The target was oligoribonuclease, an enzyme that breaks very short RNAs down to single nucleotides. The site lay where a strand, a loop and one face of a helix come together, presenting hydrophobic side chains bordered by polar groups and exposed backbone.

Target sequence: MAANENRLVWLDMEMTGLDPEKERIIEVAVVVTEADLTVVAEGPVLVVHQPDSLLDAMDNWNKSTHGKSGLIEKVKASTLGEAQAEQILLEFLAEHVPAGKSPLCGNTISQDRRFMYAYMPNLERFFHYRNLDVSTLKELARRWAPAVYKGFDKKSRHEALADIYESIDELKYYREHLLKV

Starting minibinder, 63 residues: MESFYVDTEKRKYYIVKNKDGTYTLYDLNTNKELGIMSYEELLKKAKKLDPELREKVKRKFKR

Predicted starting complex, target first:
Amino acid sequence: MAANENRLVWLDMEMTGLDPEKERIIEVAVVVTEADLTVVAEGPVLVVHQPDSLLDAMDNWNKSTHGKSGLIEKVKASTLGEAQAEQILLEFLAEHVPAGKSPLCGNTISQDRRFMYAYMPNLERFFHYRNLDVSTLKELARRWAPAVYKGFDKKSRHEALADIYESIDELKYYREHLLKV
Amino acid sequence: MESFYVDTEKRKYYIVKNKDGTYTLYDLNTNKELGIMSYEELLKKAKKLDPELREKVKRKFKR
Repeated sequence: MAANENRLVWLDMEMTGLDPEKERIIEVAVVVTEADLTVVAEGPVLVVHQPDSLLDAMDNWNKSTHGKSGLIEKVKASTLGEAQAEQILLEFLAEHVPAGKSPLCGNTISQDRRFMYAYMPNLERFFHYRNLDVSTLKELARRWAPAVYKGFDKKSRHEALADIYESIDELKYYREHLLKV
Repeated sequence: MESFYVDTEKRKYYIVKNKDGTYTLYDLNTNKELGIMSYEELLKKAKKLDPELREKVKRKFKR
């Protein structure tokens, strides 16, 4: 398979909460783009099983958000563990991107890297150590160009795949309205 | 213990060749195990589900 070293791997996770020492991964997806953000391939949307005790311990926001989206029912029904989900993603990515080359792309993506470091360490090592975090541009827009910042209509559906495409769209928006390229 | 991800036009799958010679098939659109079966049963199930899956399974395991 011909791999392009400039391709970008976009990732998003849903978790039971914010602290990777207490919380676990419940959904993960990846999308591969060219450097110009054209989609190359969409990976599977993997829902990770977690025990009821962990799901019941979530705060009210997470219970409401993941209950309304139907994610909690999918988590209970899933037969995939974190390690199996990791392996599936690595096999998908190997078909499209050389290991160690892509930064980790997404929105507030350092949080996802913390969870990968704890529960998907081989996937974490697949990425280059740098991040491509759209939230950095969002924070600059908020401070330097508030009209640009307010011009992006963020849905934040809290579904891994949908949120990836929103992050890609957000970067396209900043490329056009914030950056001189 | 060998495994592979399969992407067809129709669906996404994951297949594990177990040490005992059986195969576990997963449907990744639902994130559910579809069963543990012999190679011949896997081919029959794949043919019924998704002919492209059957061909990719045959190519991968060359049987």

Every structure and outcome here was computed by prediction, and none was measured in an assay.

The starting binder met the site with four strands. On the first, S3 hydrogen-bonded to target E91, and Y5 lay against target P44, I88 and F92. On the second, K12 reached the backbone of target E42, and Y14 rested on target I88. Y26, on the third, contacted target L80 and Q84, while L28 in the following loop covered target P44, L46 and I88. On the fourth, N31, K32 and E33 ran alongside the target's A77 to L80 stretch. Each trial was made from, and compared with, the best design so far, called the baseline.

## Trial 1: K12T

K12T reduced predicted binding. The lysine had stretched across target G43 and P44 to hydrogen-bond with the E42 backbone. The variant could not be placed reliably, but a short, branched threonine probably could not span that distance. K12 stayed.

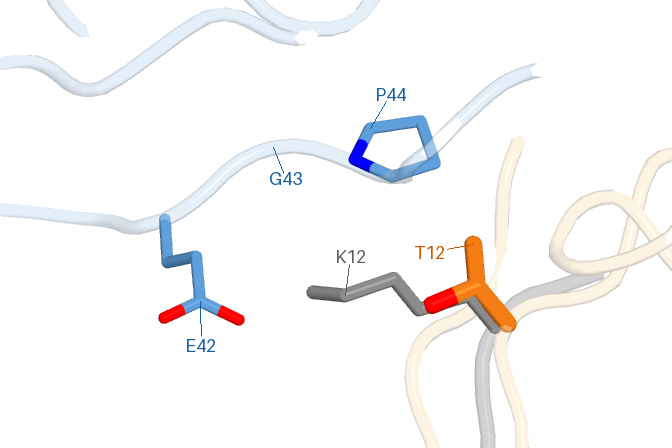
K12T laid onto the earlier design's pose, with the old side chain gray, the new one orange, and target E42, G43 and P44 blue. The close-ups each come from a single predicted structure, whose polar contacts are dashed; only those that persist from model to model count as bonds in the text.

## Trial 2: Y14W

With Y14W, predicted binding improved greatly. Where tyrosine had touched only I88 on the target helix, tryptophan spread over Q84, Q87 and I88 and hydrogen-bonded to E91. The backbone of binder F4 also gained a hydrogen bond to target E91. The indole seemed well matched to this helix, offering both a broad packing face and an NH for the carboxylate. This became the baseline.

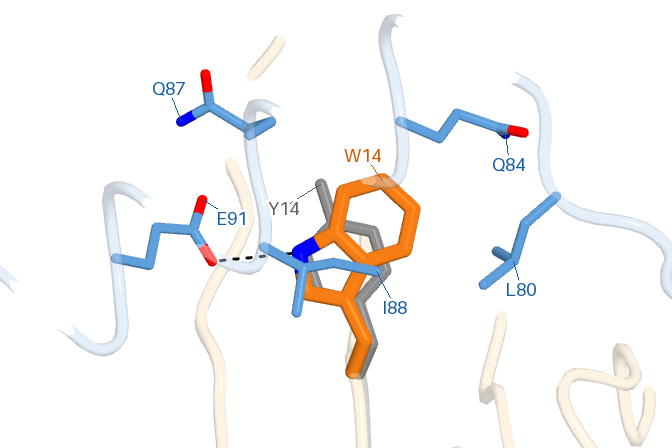
Y14W beside target L80, Q84, Q87, I88 and E91.

## Trial 3: N31Y + K60A

N31Y + K60A sharply reduced predicted binding and was dropped. Binder N31 had nestled among target L46, V47, S78 and L80, hydrogen-bonding to V47 and T79, whereas K60, on the binder's second helix, only grazed target E95. No dependable pose emerged. Crowding by the tyrosine ring seemed the likelier cause, although the edits were not separated.

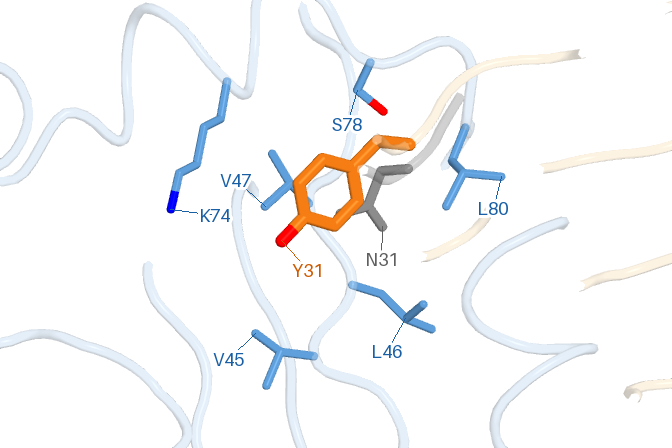
N31Y among target V45, L46, V47, K74, S78 and L80.

## Trial 4: Y26H

Predicted binding was greatly reduced by Y26H. The tyrosine had leaned on target L80 and hydrogen-bonded to Q84, but histidine only brushed those residues and T79. Its smaller, more polar ring apparently lacked the reach for either job, and Y26 remained.

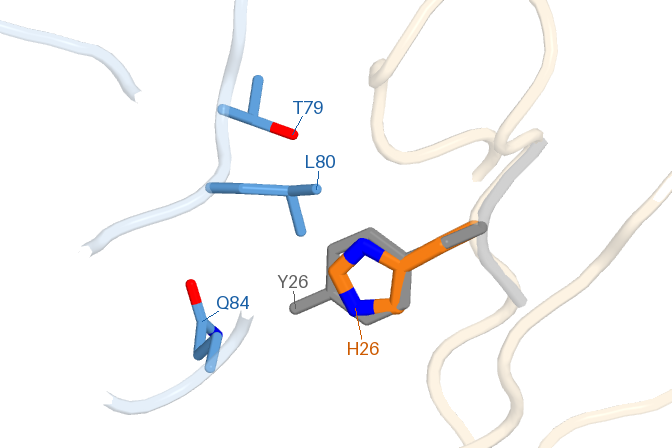
Y26H near target T79, L80 and Q84.

## Trial 5: F4K

F4K improved predicted binding and was carried forward. This first-strand position bonded to target E91 through its backbone both before and after, so the local contact did not explain the gain. Farther away, binder K60 formed a salt bridge with target E95. Extra positive charge may have suited this acidic side of the target helix.

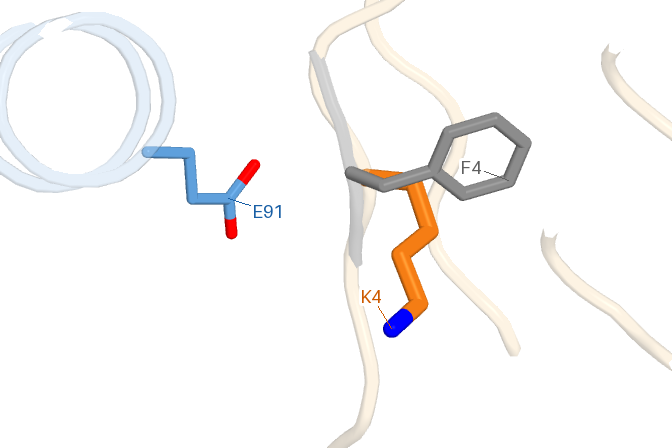
F4K next to target E91.

## Trial 6: E33L

E33L reduced predicted binding, so the baseline kept its glutamate. The backbone hydrogen bond from this position to target T79 survived, leaving no clear explanation in the contacts. Leucine may simply have been a poorer fit for the polar edge of the interface.

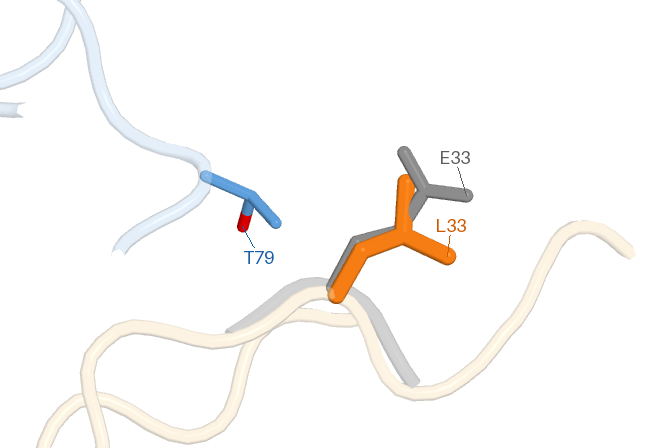
E33L alongside target T79.

## Trial 7: Y5F

Y5F brought a large reduction in predicted binding and was not kept. The tyrosine had contacted target P44, I88, E91 and F92, with its backbone bonded to E91. Phenylalanine lacks only the hydroxyl, yet the binder's placement became uncertain. No hydrogen bond to the target had been seen for that hydroxyl, so the contacts did not account for the size of the loss.

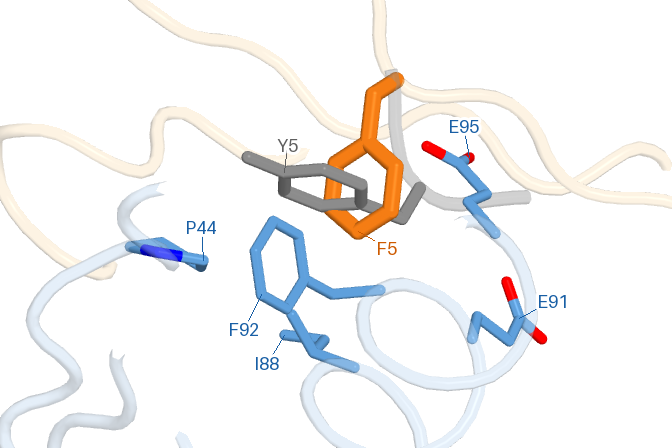
Y5F with target P44, I88, E91, F92 and E95.

## Trial 8: K4N + Y26L

Together, K4N + Y26L strongly reduced predicted binding, and the baseline stood. The variant had no trustworthy pose from which to read contacts. It gave up both the positive charge near target E91 and the tyrosine that linked target L80 and Q84, and this trial alone could not divide the blame.

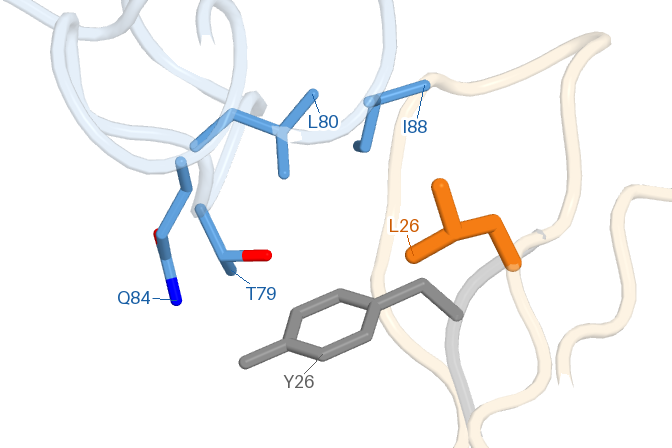
Y26L with target T79, L80, Q84 and I88.

## Trial 9: N31I + K32M

Predicted binding was much reduced with N31I + K32M. Isoleucine still touched target L46, S78 and L80, but the asparagine's hydrogen bonds to V47, S78 and T79 were gone. Methionine lost the lysine's contact with target A77. The bonds from binder Y26 to target Q84 and from binder E33 to target T79 also disappeared, suggesting that this whole edge had loosened. Neither edit was retained.

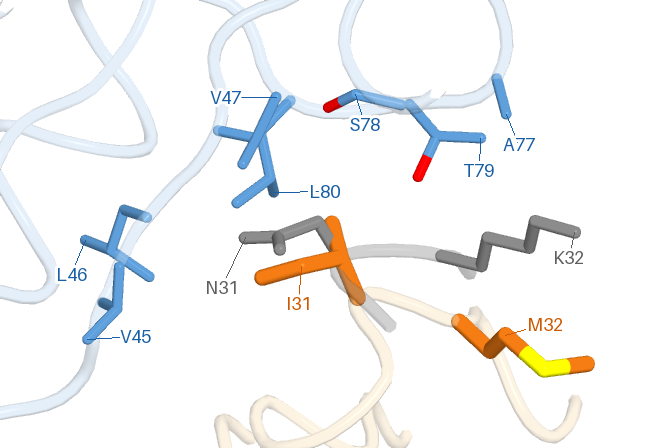
N31I + K32M beside target V45 to V47 and A77 to L80.

## Trial 10: N31S + K32I

N31S + K32I improved predicted binding, and both edits entered the baseline. Serine made less packing contact than asparagine but preserved the hydrogen bonds to target V47, S78 and T79, while isoleucine stayed against A77. Binder W14 now reached target L80 and binder E33 settled against target T79, although binder Y5 left target I88. A small hydrogen-bonding residue beside a strand-favoring one may have seated the strand better, but the credit belonged to the pair.

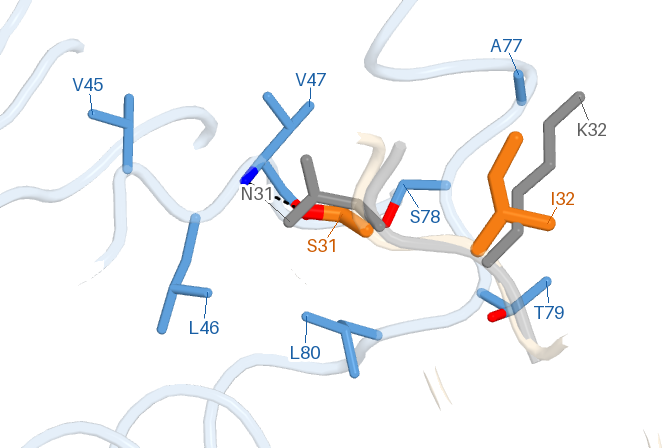
N31S + K32I beside target V45 to V47 and A77 to L80.

## Trial 11: Y26L

On its own, Y26L greatly reduced predicted binding and was discarded. Leucine maintained contact with target L80 but could not hydrogen-bond to Q84, and binder W14 lost its own contact with L80. Taken with the histidine result, this suggested that the position needed both tyrosine's ring and its far-reaching hydroxyl.

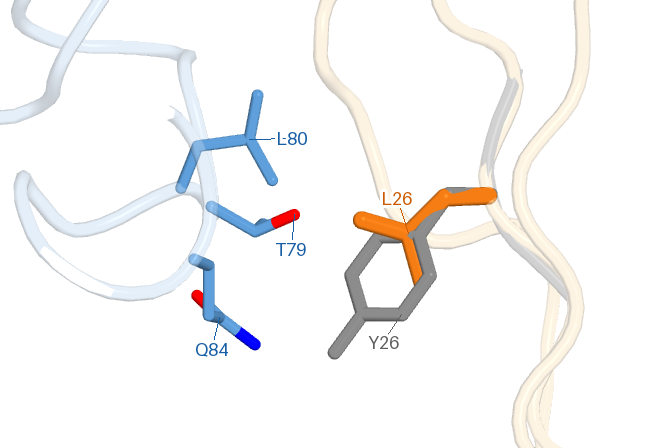
Y26L near target T79, L80 and Q84.

## Trial 12: K12R + K58I

K12R + K58I left predicted binding essentially unchanged. Arginine reproduced the lysine's contacts with target E42, G43 and P44 and added a salt bridge to E42. Position 58, on the binder's second helix, had no persistent target contact in either form. The new bridge brought no evident benefit to the pair, perhaps because water competes for surface charges. The baseline stayed as it was.

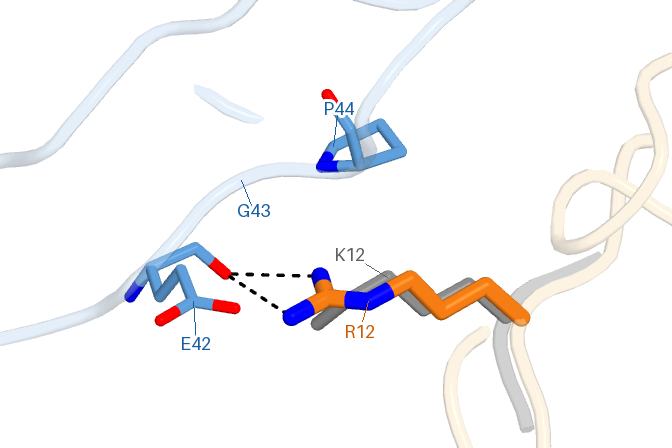
K12R alongside target E42, G43 and P44.

## Trial 13: S31Q

S31Q reduced predicted binding substantially. Glutamine added packing against target L46 and S78, but its hydrogen bond went to the backbone of V45 instead of V47. Binder E33 no longer rested on target T79, while binder Y5 regained target I88. The longer side chain probably nudged the strand out of its favored position, despite touching more of the target. S31 was kept.

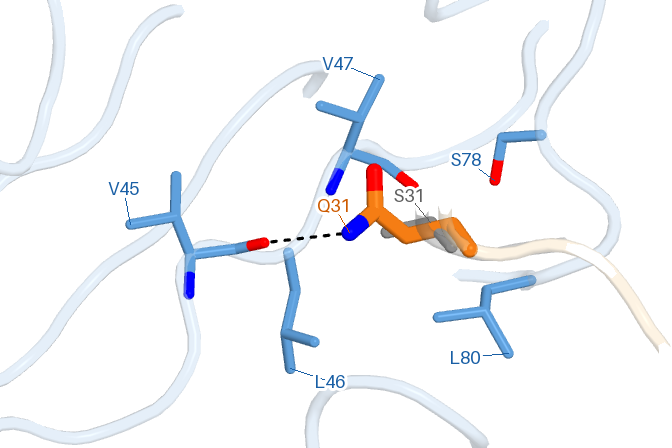
S31Q among target V45, L46, V47, S78 and L80.

## Trial 14: W14T

After W14T, predicted binding was sharply reduced. Tryptophan had covered target L80, Q84, Q87 and I88 and bonded to E91, whereas threonine reached only I88. Binder Y5 also lost its packing against target E91. The small side chain presumably left much of the helix face uncovered, and the baseline retained W14.

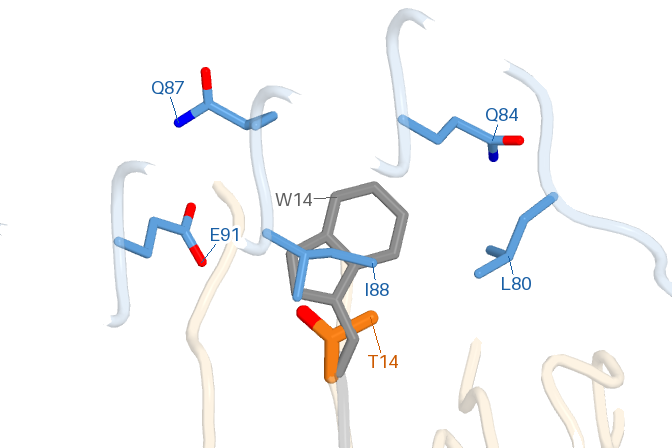
W14T beside target L80, Q84, Q87, I88 and E91.

## Trial 15: Y5W + I32N

Y5W + I32N greatly reduced predicted binding and was set aside. The new tryptophan held on to target P44 and F92 and the backbone bond to E91, but no longer packed against E91. Asparagine merely skimmed target A77 to T79, where isoleucine had sat on A77, and binder W14 lost target L80. Either extra bulk at position 5 or lost nonpolar surface at position 32 could have been responsible.

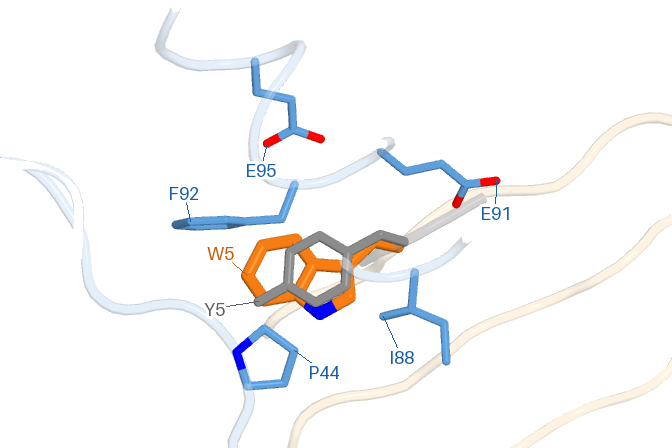
Y5W with target P44, I88, E91, F92 and E95.

## Trial 16: W14V + Y26S

A large reduction in predicted binding followed W14V + Y26S, and neither edit was adopted. The complex could not be modelled with confidence. Both aromatics that had met target L80 and Q84 were replaced by short side chains, so the loss was consistent with the earlier results of shrinking either one.

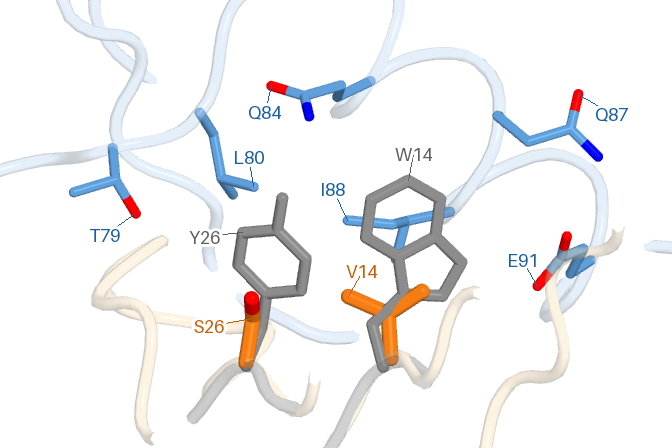
W14V + Y26S laid onto the earlier design's pose, with target T79, L80, Q84, Q87, I88 and E91.

## Trial 17: S3N + Y5R

S3N + Y5R left predicted binding greatly reduced. Asparagine lost the serine's hydrogen bond to target E91. Arginine lay on target I88 and F92 and formed a salt bridge with E95, abandoning the tyrosine's contacts with P44 and E91. Meanwhile, binder K60 lost its bridge to E95, and binder K12 let go of target E42 and G43. Arginine may have displaced K60, though its effect was not isolated. The baseline held.

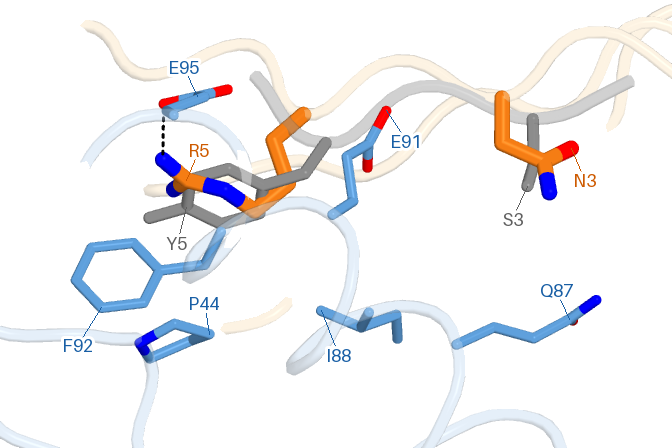
S3N + Y5R near target P44, Q87, I88, E91, F92 and E95.

## Trial 18: V6I + K44R

Predicted binding was about the same with V6I + K44R, and the pair was not carried forward. Position 6 lay on the binder's first strand and position 44 on its first helix. Neither engaged the target consistently before or after, which fitted a neutral result for two conservative edits.

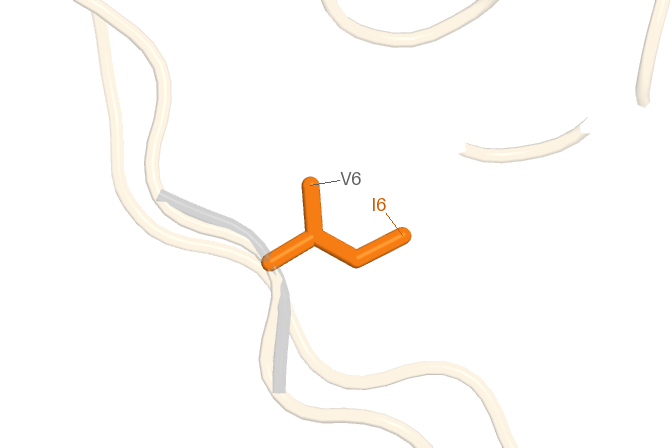
V6I, with no target residue close enough to be drawn.

## The resulting design

The best design came from trial 10 and carried F4K + Y14W + N31S + K32I. Its predicted binding was greatly improved over the start, and its interface was modelled with confidence.

Final sequence: MESKYVDTEKRKYWIVKNKDGTYTLYDLNTSIELGIMSYEELLKKAKKLDPELREKVKRKFKR

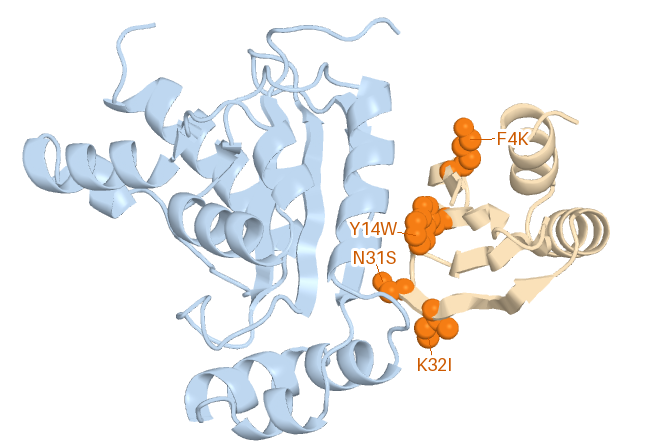
The whole final complex, with the target pale blue, the binder pale orange, and side chains that differ from the start as orange spheres.

The predictions favored aromatics with polar groups over the target's hydrophobic patch. On the binder, that meant tryptophan at 14 to cover the target helix and bond to E91, tyrosine at 26 to link target L80 and Q84, and tyrosine at 5 against target P44 and F92. Binder L28 also sat on this patch but was never varied. Along the target loop, they favored a small hydrogen-bonding residue at binder position 31, reaching the target V47 backbone, paired with a side chain at 32 that could pack against target A77; serine with isoleucine did best. Around the rim, the favored binder had a long, basic residue at 12, lysine at 4 and glutamate at 33, with S3 and K60 engaging target E91 and E95.

The predictions argued against shortening binder positions 12, 14 or 26, removing the Y5 hydroxyl, or putting leucine at 33, and every variant with a bulkier or hydrophobic residue at 31 fared poorly. Extra packing or a new salt bridge did not improve predicted binding when it came at the expense of the hydrogen bonds already in place.